Designing a nanobody against UPF0102 protein X474_05150

The target is the UPF0102 protein X474_05150 from Desulfarculaceae, and the chain used here may be one domain of it.

Target sequence: MAGRIPQKRGTLAEKWVAAQLIKAGYTIEATNRRLGGGEIDIICLDGPVLVFLEVKSRSRNQYGLPEEAVDQHKRARLINAATAYLAQREGPVPLCRFDVAAVQMEQGRPQALRLIKDAFRPGD

The binder is a 116-residue nanobody, numbered sequentially rather than by an antibody scheme.

Starting sequence: QVQLQESGGGLVQAGGSLRLSCAASGNTSNILYSGWYRQAPGKEREFVAGIFNIFTKYADSVKGRFTISRDNAKNTVYLQMNSLKPEDTAVYYCAAKLWGGSGYYWGQGTQVTVSS

Structure prediction before any mutation:
Amino acid sequence: MAGRIPQKRGTLAEKWVAAQLIKAGYTIEATNRRLGGGEIDIICLDGPVLVFLEVKSRSRNQYGLPEEAVDQHKRARLINAATAYLAQREGPVPLCRFDVAAVQMEQGRPQALRLIKDAFRPGD
Amino acid sequence: QVQLQESGGGLVQAGGSLRLSCAASGNTSNILYSGWYRQAPGKEREFVAGIFNIFTKYADSVKGRFTISRDNAKNTVYLQMNSLKPEDTAVYYCAAKLWGGSGYYWGQGTQVTVSS
Repeated sequence: MAGRIPQKRGTLAEKWVAAQLIKAGYTIEATNRRLGGGEIDIICLDGPVLVFLEVKSRSRNQYGLPEEAVDQHKRARLINAATAYLAQREGPVPLCRFDVAAVQMEQGRPQALRLIKDAFRPGD
Repeated sequence: QVQLQESGGGLVQAGGSLRLSCAASGNTSNILYSGWYRQAPGKEREFVAGIFNIFTKYADSVKGRFTISRDNAKNTVYLQMNSLKPEDTAVYYCAAKLWGGSGYYWGQGTQVTVSS
């Protein structure tokens, strides 16, 4: 638990976010899905909307709030992963959205969640 | 808004081949999904094949015989239909869904008739 160990790909933050989403009435469909050359941290349903969620965390020892923007390379990988997931998914193509969960960590524990809905849109 | 126009239907004997085309115009860069559906007389419209970028999906009844593909430069999606059977007879419709869109856009349909 020393501060020298990099935070793993948000495993603690991801599990905590999933719990918060369930409490808020979301349905978790998948976590940590690796496909299409990328990885999606959480895939969930916000009512009828299928949400592809990126979890970002930052500890108290760092400047500022967790970075909310998703750079263009990461966007491309997320879009490819989402399209691969949709091709495997049963049923009609749902309304889809890409969100960011910004998690503030303190002393290795998640403290606050800010959900940025519709954080980016593919193609433009 | 996207407009879709199918072409390439016709009459063909069983065992033959046809290629359908679906030309898209309008906001084509925002297309998430393109697909082919068909409706035989007295039946409901059913899924045939779909494409999400490079990833494809097929109905069990057409796997191995039909191939969906896309030409981004022409904004056109194709359905190559091989080893056609009389039960493939239907009106074939092209469909598309945009990112962030709640519904599908549909073409007018093209008739495919497979004689025995």

The target's site comprises a helix bearing Thr83, Leu86 and Ala87, a loop from Arg89 to Leu95, a strand carrying Cys96 and Phe98, and the tail around Pro122. All structures and outcomes here are computed, and none has been measured. Each variant is built on and compared with the current lead, initially the starting design.

1. Leu32→Ile with Trp99→Leu makes predicted binding far weaker, and the pair is dropped. In the lead, Leu32 of CDR1 rests against target Leu86, while Trp99 of CDR3 spans target Thr83, Cys96, Phe98 and Pro122. The variant cannot be placed reliably. Leucine probably covers that broad patch less well than an indole ring, though either change could be responsible.

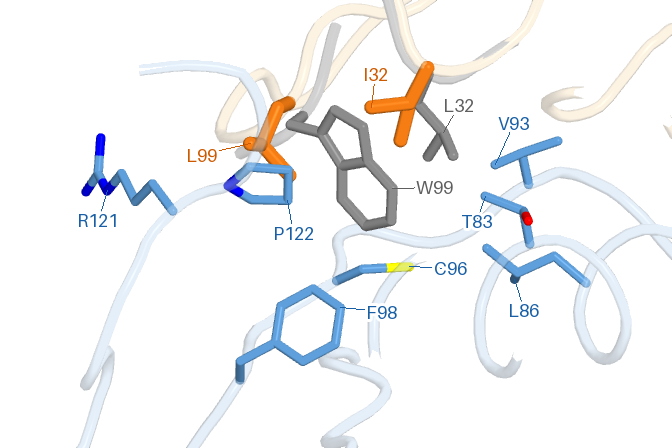
Trp99→Leu and Leu32→Ile overlaid on the earlier pose near target Leu86, Cys96, Phe98 and Pro122, with old side chains gray, new ones orange and target residues blue. Throughout, dashed lines are the polar contacts of just the one model drawn; a bond that most other predictions lack is treated as absent in the text.

2. Ser34→Met leaves predicted binding essentially unchanged and is not kept. Neither side chain at this CDR1 position makes steady contact with the target. Binder Trp99 gains packing against target Leu86, without evident benefit.

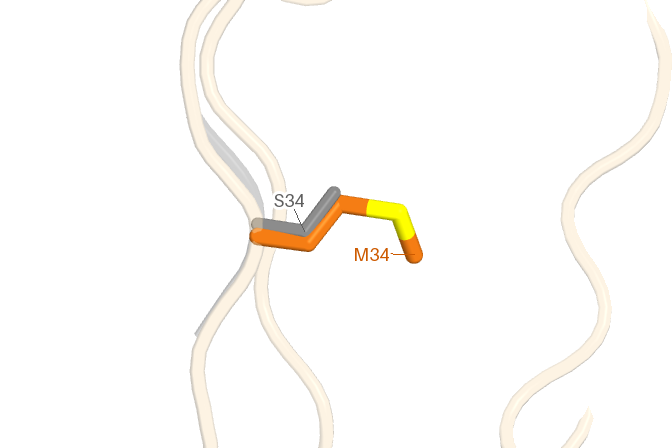
Ser34→Met, with no target residue close enough to draw.

3. Thr28→Ile with Ile54→Arg is expected to enhance affinity, and this variant becomes the lead. Position 28 in CDR1 stays clear of the target. In CDR2, Arg54 grazes target Gly36 and Asn80, which isoleucine did not, and binder Asn53 gains a hydrogen bond to Asn80. A long polar side chain may suit this edge of the site, but neither change is tested alone.

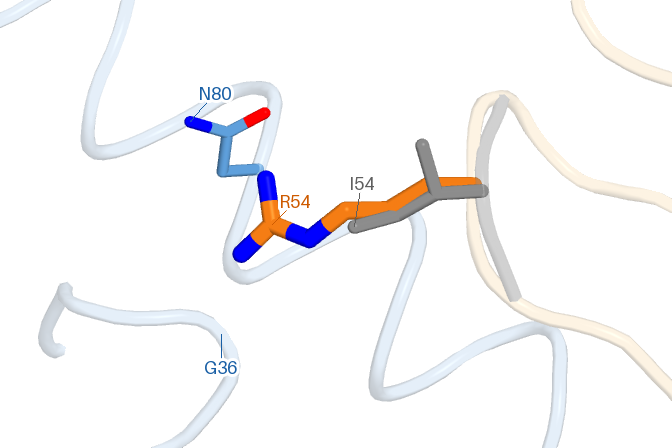
Ile54→Arg beside target Gly36 and Asn80.

4. Tyr104→Trp is computed to be about neutral, so tyrosine stays. This CDR3 residue still packs against target Val93 but loses its hydrogen bond to that residue's backbone. Binder Lys97 gains target Leu95, and binder Trp99 trades target Thr83 for target Phe52. The gains and losses may cancel.

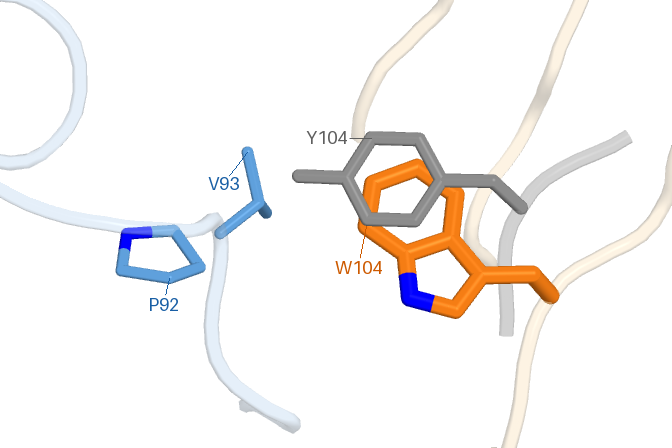
Tyr104→Trp near target Pro92 and Val93.

5. With Tyr104→Val, the modelled interface improves, giving a new lead. Valine gives up the packing and hydrogen bond at target Val93 and meets Leu95 instead. Binder Asn30, Leu32 and framework Phe47 now reach target Arg121, Val93 and Pro92, respectively. Binder Leu32 leaves target Leu86, binder Phe55 leaves Ala84, and the Asn53 bond to target Asn80 disappears. The smaller side chain appears to let the nanobody settle differently against the loop.

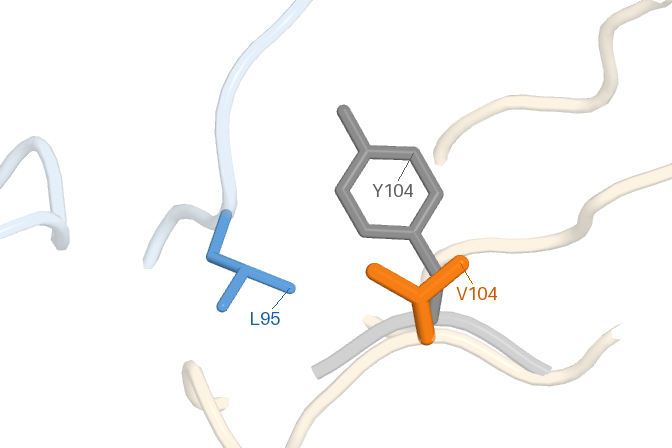
Tyr104→Val beside target Leu95, with the old binder laid onto the new pose.

6. Gly100→Pro is computed to be strongly unfavorable and is discarded. In the lead, this CDR3 glycine forms a main-chain hydrogen bond with Cys96 on the target's strand. The variant has no dependable pose. Glycine's flexibility and lack of a side chain probably allow a close approach that proline cannot reproduce.

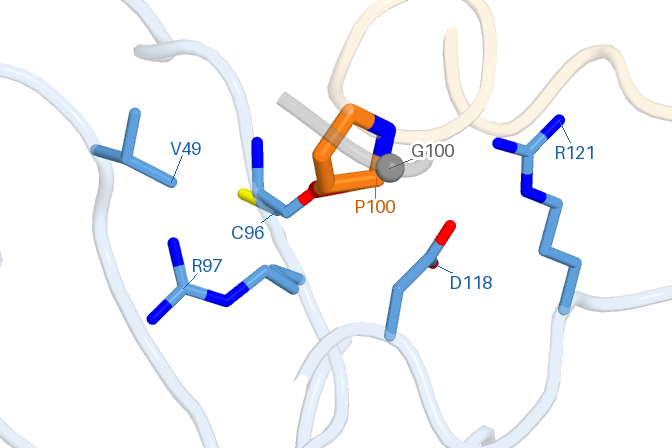
Gly100→Pro near target Val49, Cys96, Arg97, Asp118 and Arg121.

7. Tyr33→Trp has little effect on predicted affinity, and the lead stands. Both rings at this CDR1 position lie against target Val93, so the larger one seems to add nothing useful.

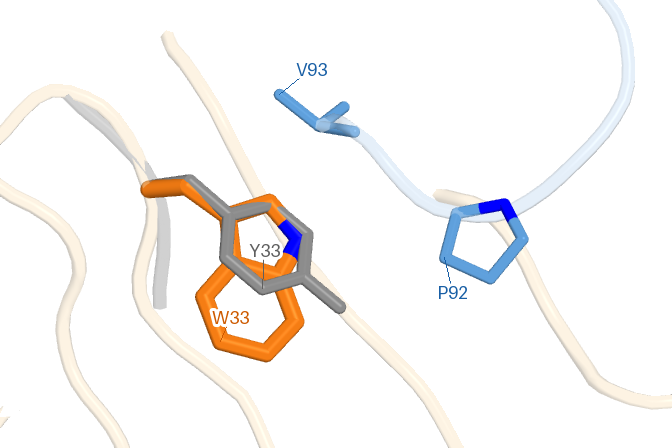
Tyr33→Trp beside target Pro92 and Val93.

8. Ser29→Phe with Phe55→Leu is expected to reduce affinity sharply, and neither is kept. Position 29 in CDR1 loses its light touch on target Gly123. In CDR2, position 55 shifts from target Thr83 and Ala87 to Leu86 and Ala87. Binder Leu32, Phe52 and Asn53 lose packing against target Val93, Ala87 and Thr83, respectively, although Asn53 gains a hydrogen bond to Thr83. A flat ring may cover the helix better than leucine, but the two changes cannot be separated.

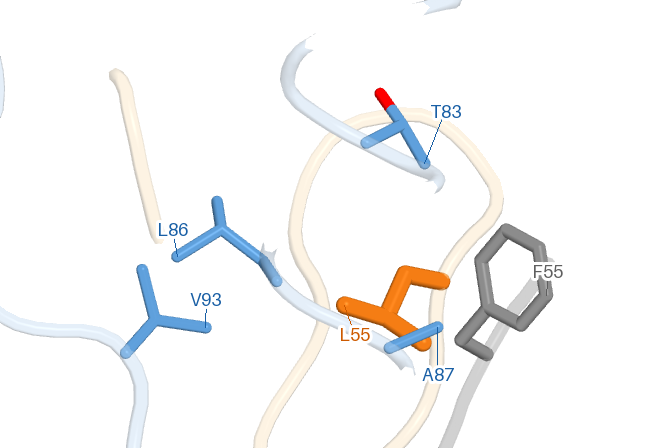
Phe55→Leu near target Thr83, Leu86, Ala87 and Val93.

9. Predicted binding is stronger with Phe52→Trp and Phe55→Tyr, and both are carried forward. In CDR2, Trp52 retains packing against target Thr83, Leu86, Ala87 and Val93 and adds a hydrogen bond to the Thr83 backbone, presumably through the indole NH that phenylalanine lacks. Tyr55 adds target Ala84 to Thr83 and Ala87. Binder Asn53 and Trp99 also gain contacts with Thr83, while binder Leu32 moves from Val93 to Leu86 and binder Phe47 releases Pro92. Fuller coverage of the helix may explain the gain, which belongs to the pair.

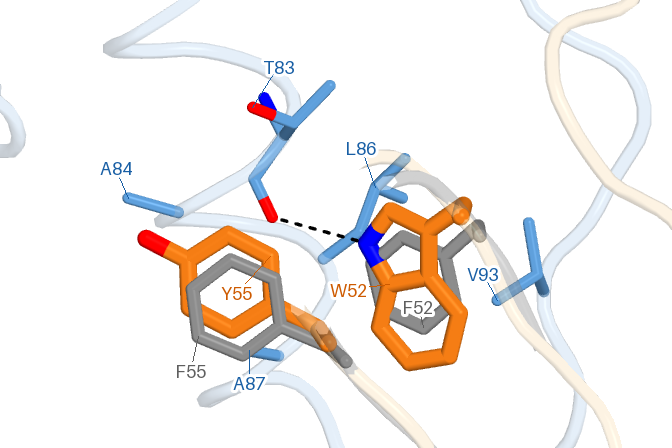
Phe52→Trp and Phe55→Tyr beside target Thr83, Ala84, Leu86, Ala87 and Val93.

10. Tyr33→Phe makes no appreciable difference to the modelled interface and is set aside. Packing against target Val93 persists, suggesting that the tyrosine hydroxyl contributes little.

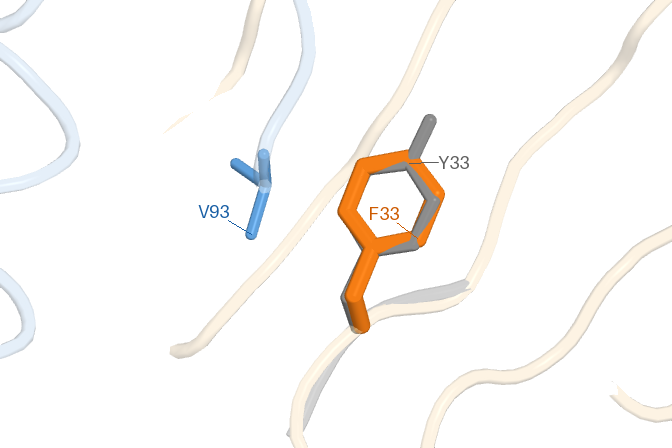
Tyr33→Phe beside target Val93.

11. With Lys57→Arg and Lys97→Ala, the modelled interface deteriorates badly, and the lead keeps both lysines. Lys57 of CDR2 hydrogen-bonds to the backbone of target Arg89 and Gly91. Lys97 of CDR3 bonds to the backbone of target Val93 and lies against Leu95. No convincing complex emerges for the variant. Alanine has no side-chain donor, and arginine's broad tip may fit the loop poorly, so either could be at fault.

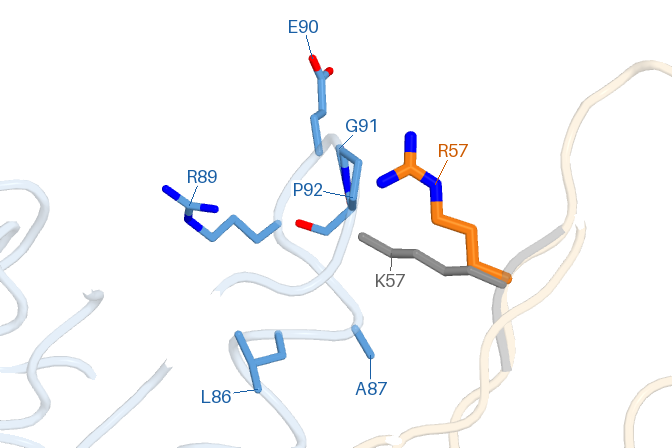
Lys57→Arg overlaid on the earlier pose near target Leu86, Arg89, Gly91 and Pro92.

12. Gly100→Asn leaves predicted binding much weaker and is rejected. The binder, whose glycine was bonded to target Cys96, again lacks a reliable pose. Unlike proline, asparagine retains a backbone NH, so the likelier shared problem is crowding or a conformation that needs glycine.

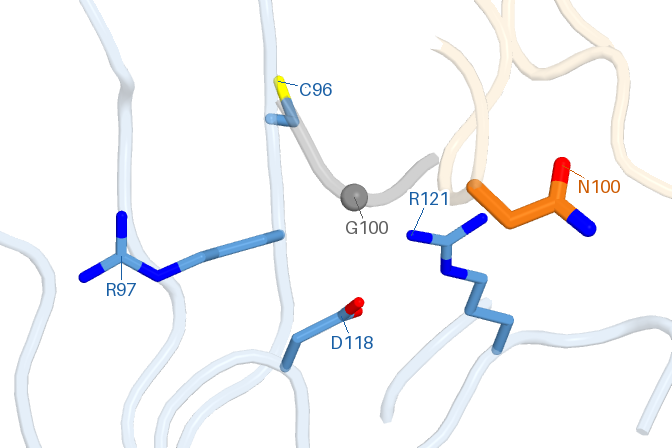
Gly100→Asn overlaid on the earlier pose near target Cys96, Arg97, Asp118 and Arg121.

13. Ser29→Asn with Leu98→Ile is computed to be neither favorable nor unfavorable, and the lead is retained. Asn29 brushes target Gly123 as serine did. Ile98 in CDR3 keeps a marginal contact with target Cys96 and adds one with Arg121. Binder Trp99 gains a backbone hydrogen bond to Arg121, while binder Leu32 loses target Leu86. Both altered positions appear peripheral.

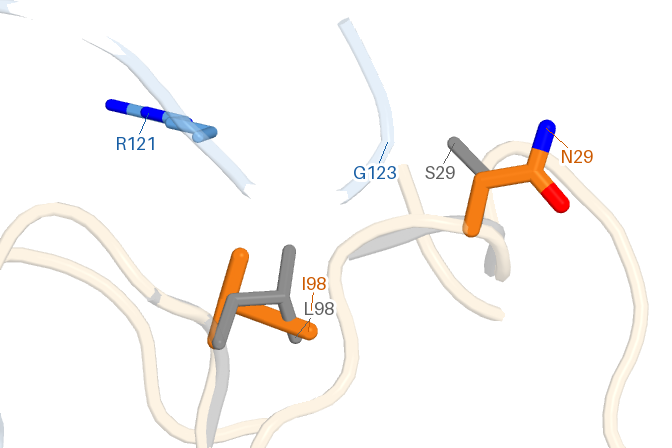
Leu98→Ile and Ser29→Asn near target Arg121 and Gly123.

14. Lys97→Ile with Gly100→Phe is expected to reduce affinity greatly, so both are discarded. The variant cannot be positioned with confidence. Isoleucine cannot replace lysine's hydrogen bond to target Val93, and phenylalanine adds bulk where glycine met target Cys96. The earlier results at position 100 suggest that this change alone could suffice.

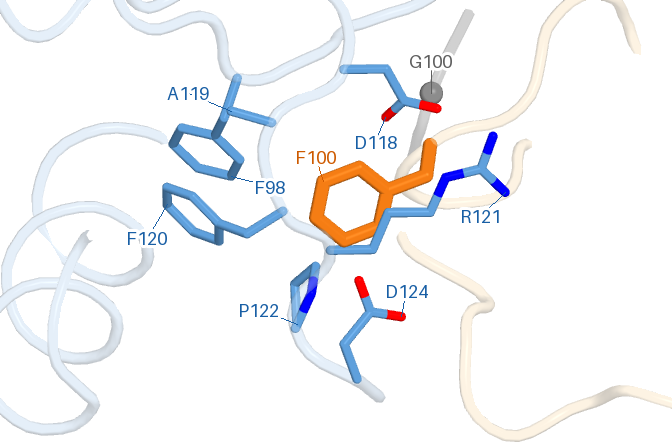
Gly100→Phe overlaid on the earlier pose near target Phe98, Asp118, Arg121 and Pro122.

15. Tyr33→Val is computed to be favorable and enters the lead. Valine still packs against target Val93. Binder Leu32 returns from target Leu86 to Val93 and binder Phe47 regains Pro92, while binder Trp99 loses Thr83. Since the aromatic residues were interchangeable here, reduced bulk plausibly lets neighboring side chains close in on the loop.

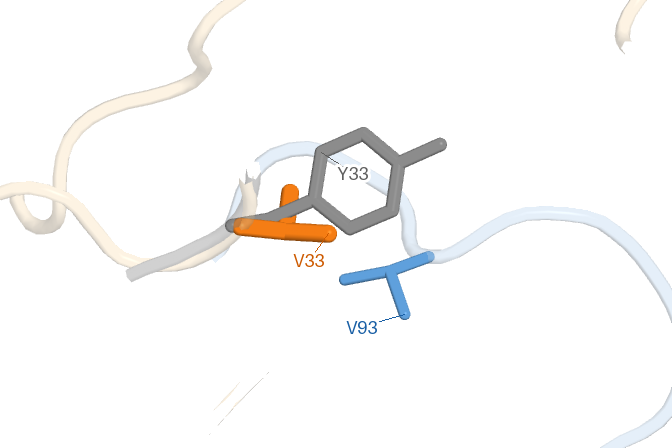
Tyr33→Val beside target Val93.

16. Predicted binding is far weaker with Ser29→Glu and Lys97→Gly, and the lead is unchanged. No trustworthy pose is found. Serine only skimmed target Gly123, whereas lysine engaged Val93 and Leu95. Losing the lysine is the likelier cause, although a contribution from the new negative charge cannot be excluded.

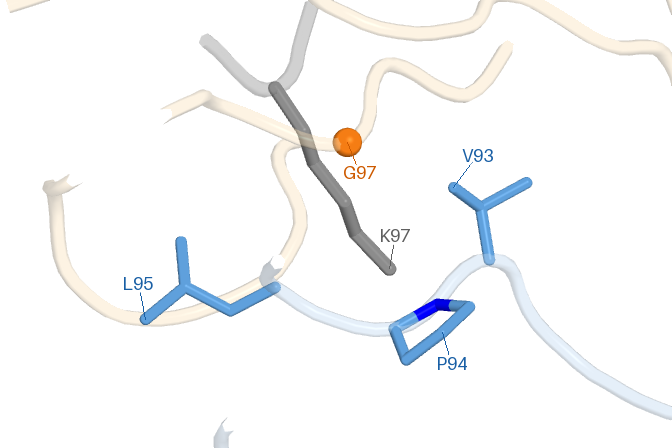
Lys97→Gly near target Val93, Pro94 and Leu95.

The best design is variant 15, which carries Thr28→Ile, Tyr33→Val, Phe52→Trp, Ile54→Arg, Phe55→Tyr and Tyr104→Val. Its interface is modelled with confidence, and its predicted binding is far stronger than that of the starting design.

Final sequence: QVQLQESGGGLVQAGGSLRLSCAASGNISNILVSGWYRQAPGKEREFVAGIWNRYTKYADSVKGRFTISRDNAKNTVYLQMNSLKPEDTAVYYCAAKLWGGSGVYWGQGTQVTVSS

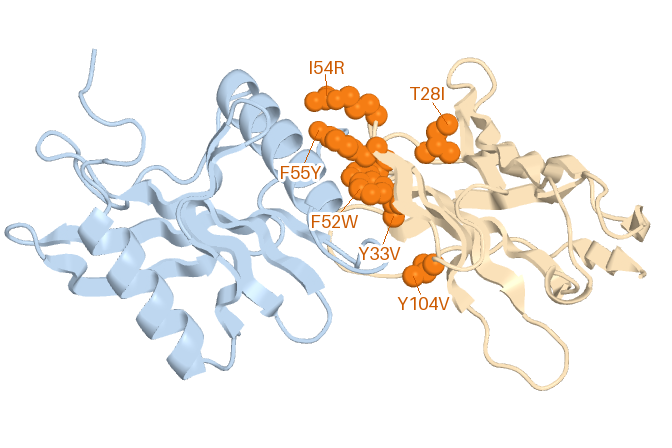
The final complex, with the target pale blue, the binder pale orange and side chains that differ from the start as orange spheres.

Against the target's helix, the predictions favor aromatic side chains, with binder Trp52 and Tyr55 covering the surface from Thr83 to Ala87 and binder Trp52 and Asn53 hydrogen-bonding to Thr83. Against the target's loop, they favor compact hydrophobic residues, with binder Val33 and Leu32 on Val93 and binder Val104 on Leu95. Binder Lys57 and Lys97 supply hydrogen bonds to the target backbone along this stretch. At the strand, binder Gly100 and Gly101 pair with the main chain of target Cys96, while binder Trp99 covers target Phe52, Cys96, Phe98, Arg121 and Pro122.

The predictions most clearly argue against replacing binder Gly100, and rings at positions 33 and 104 fare less well than valine. They also advise keeping both lysines, Trp99 and an aromatic residue at 55, although the losses at those positions all come from paired changes.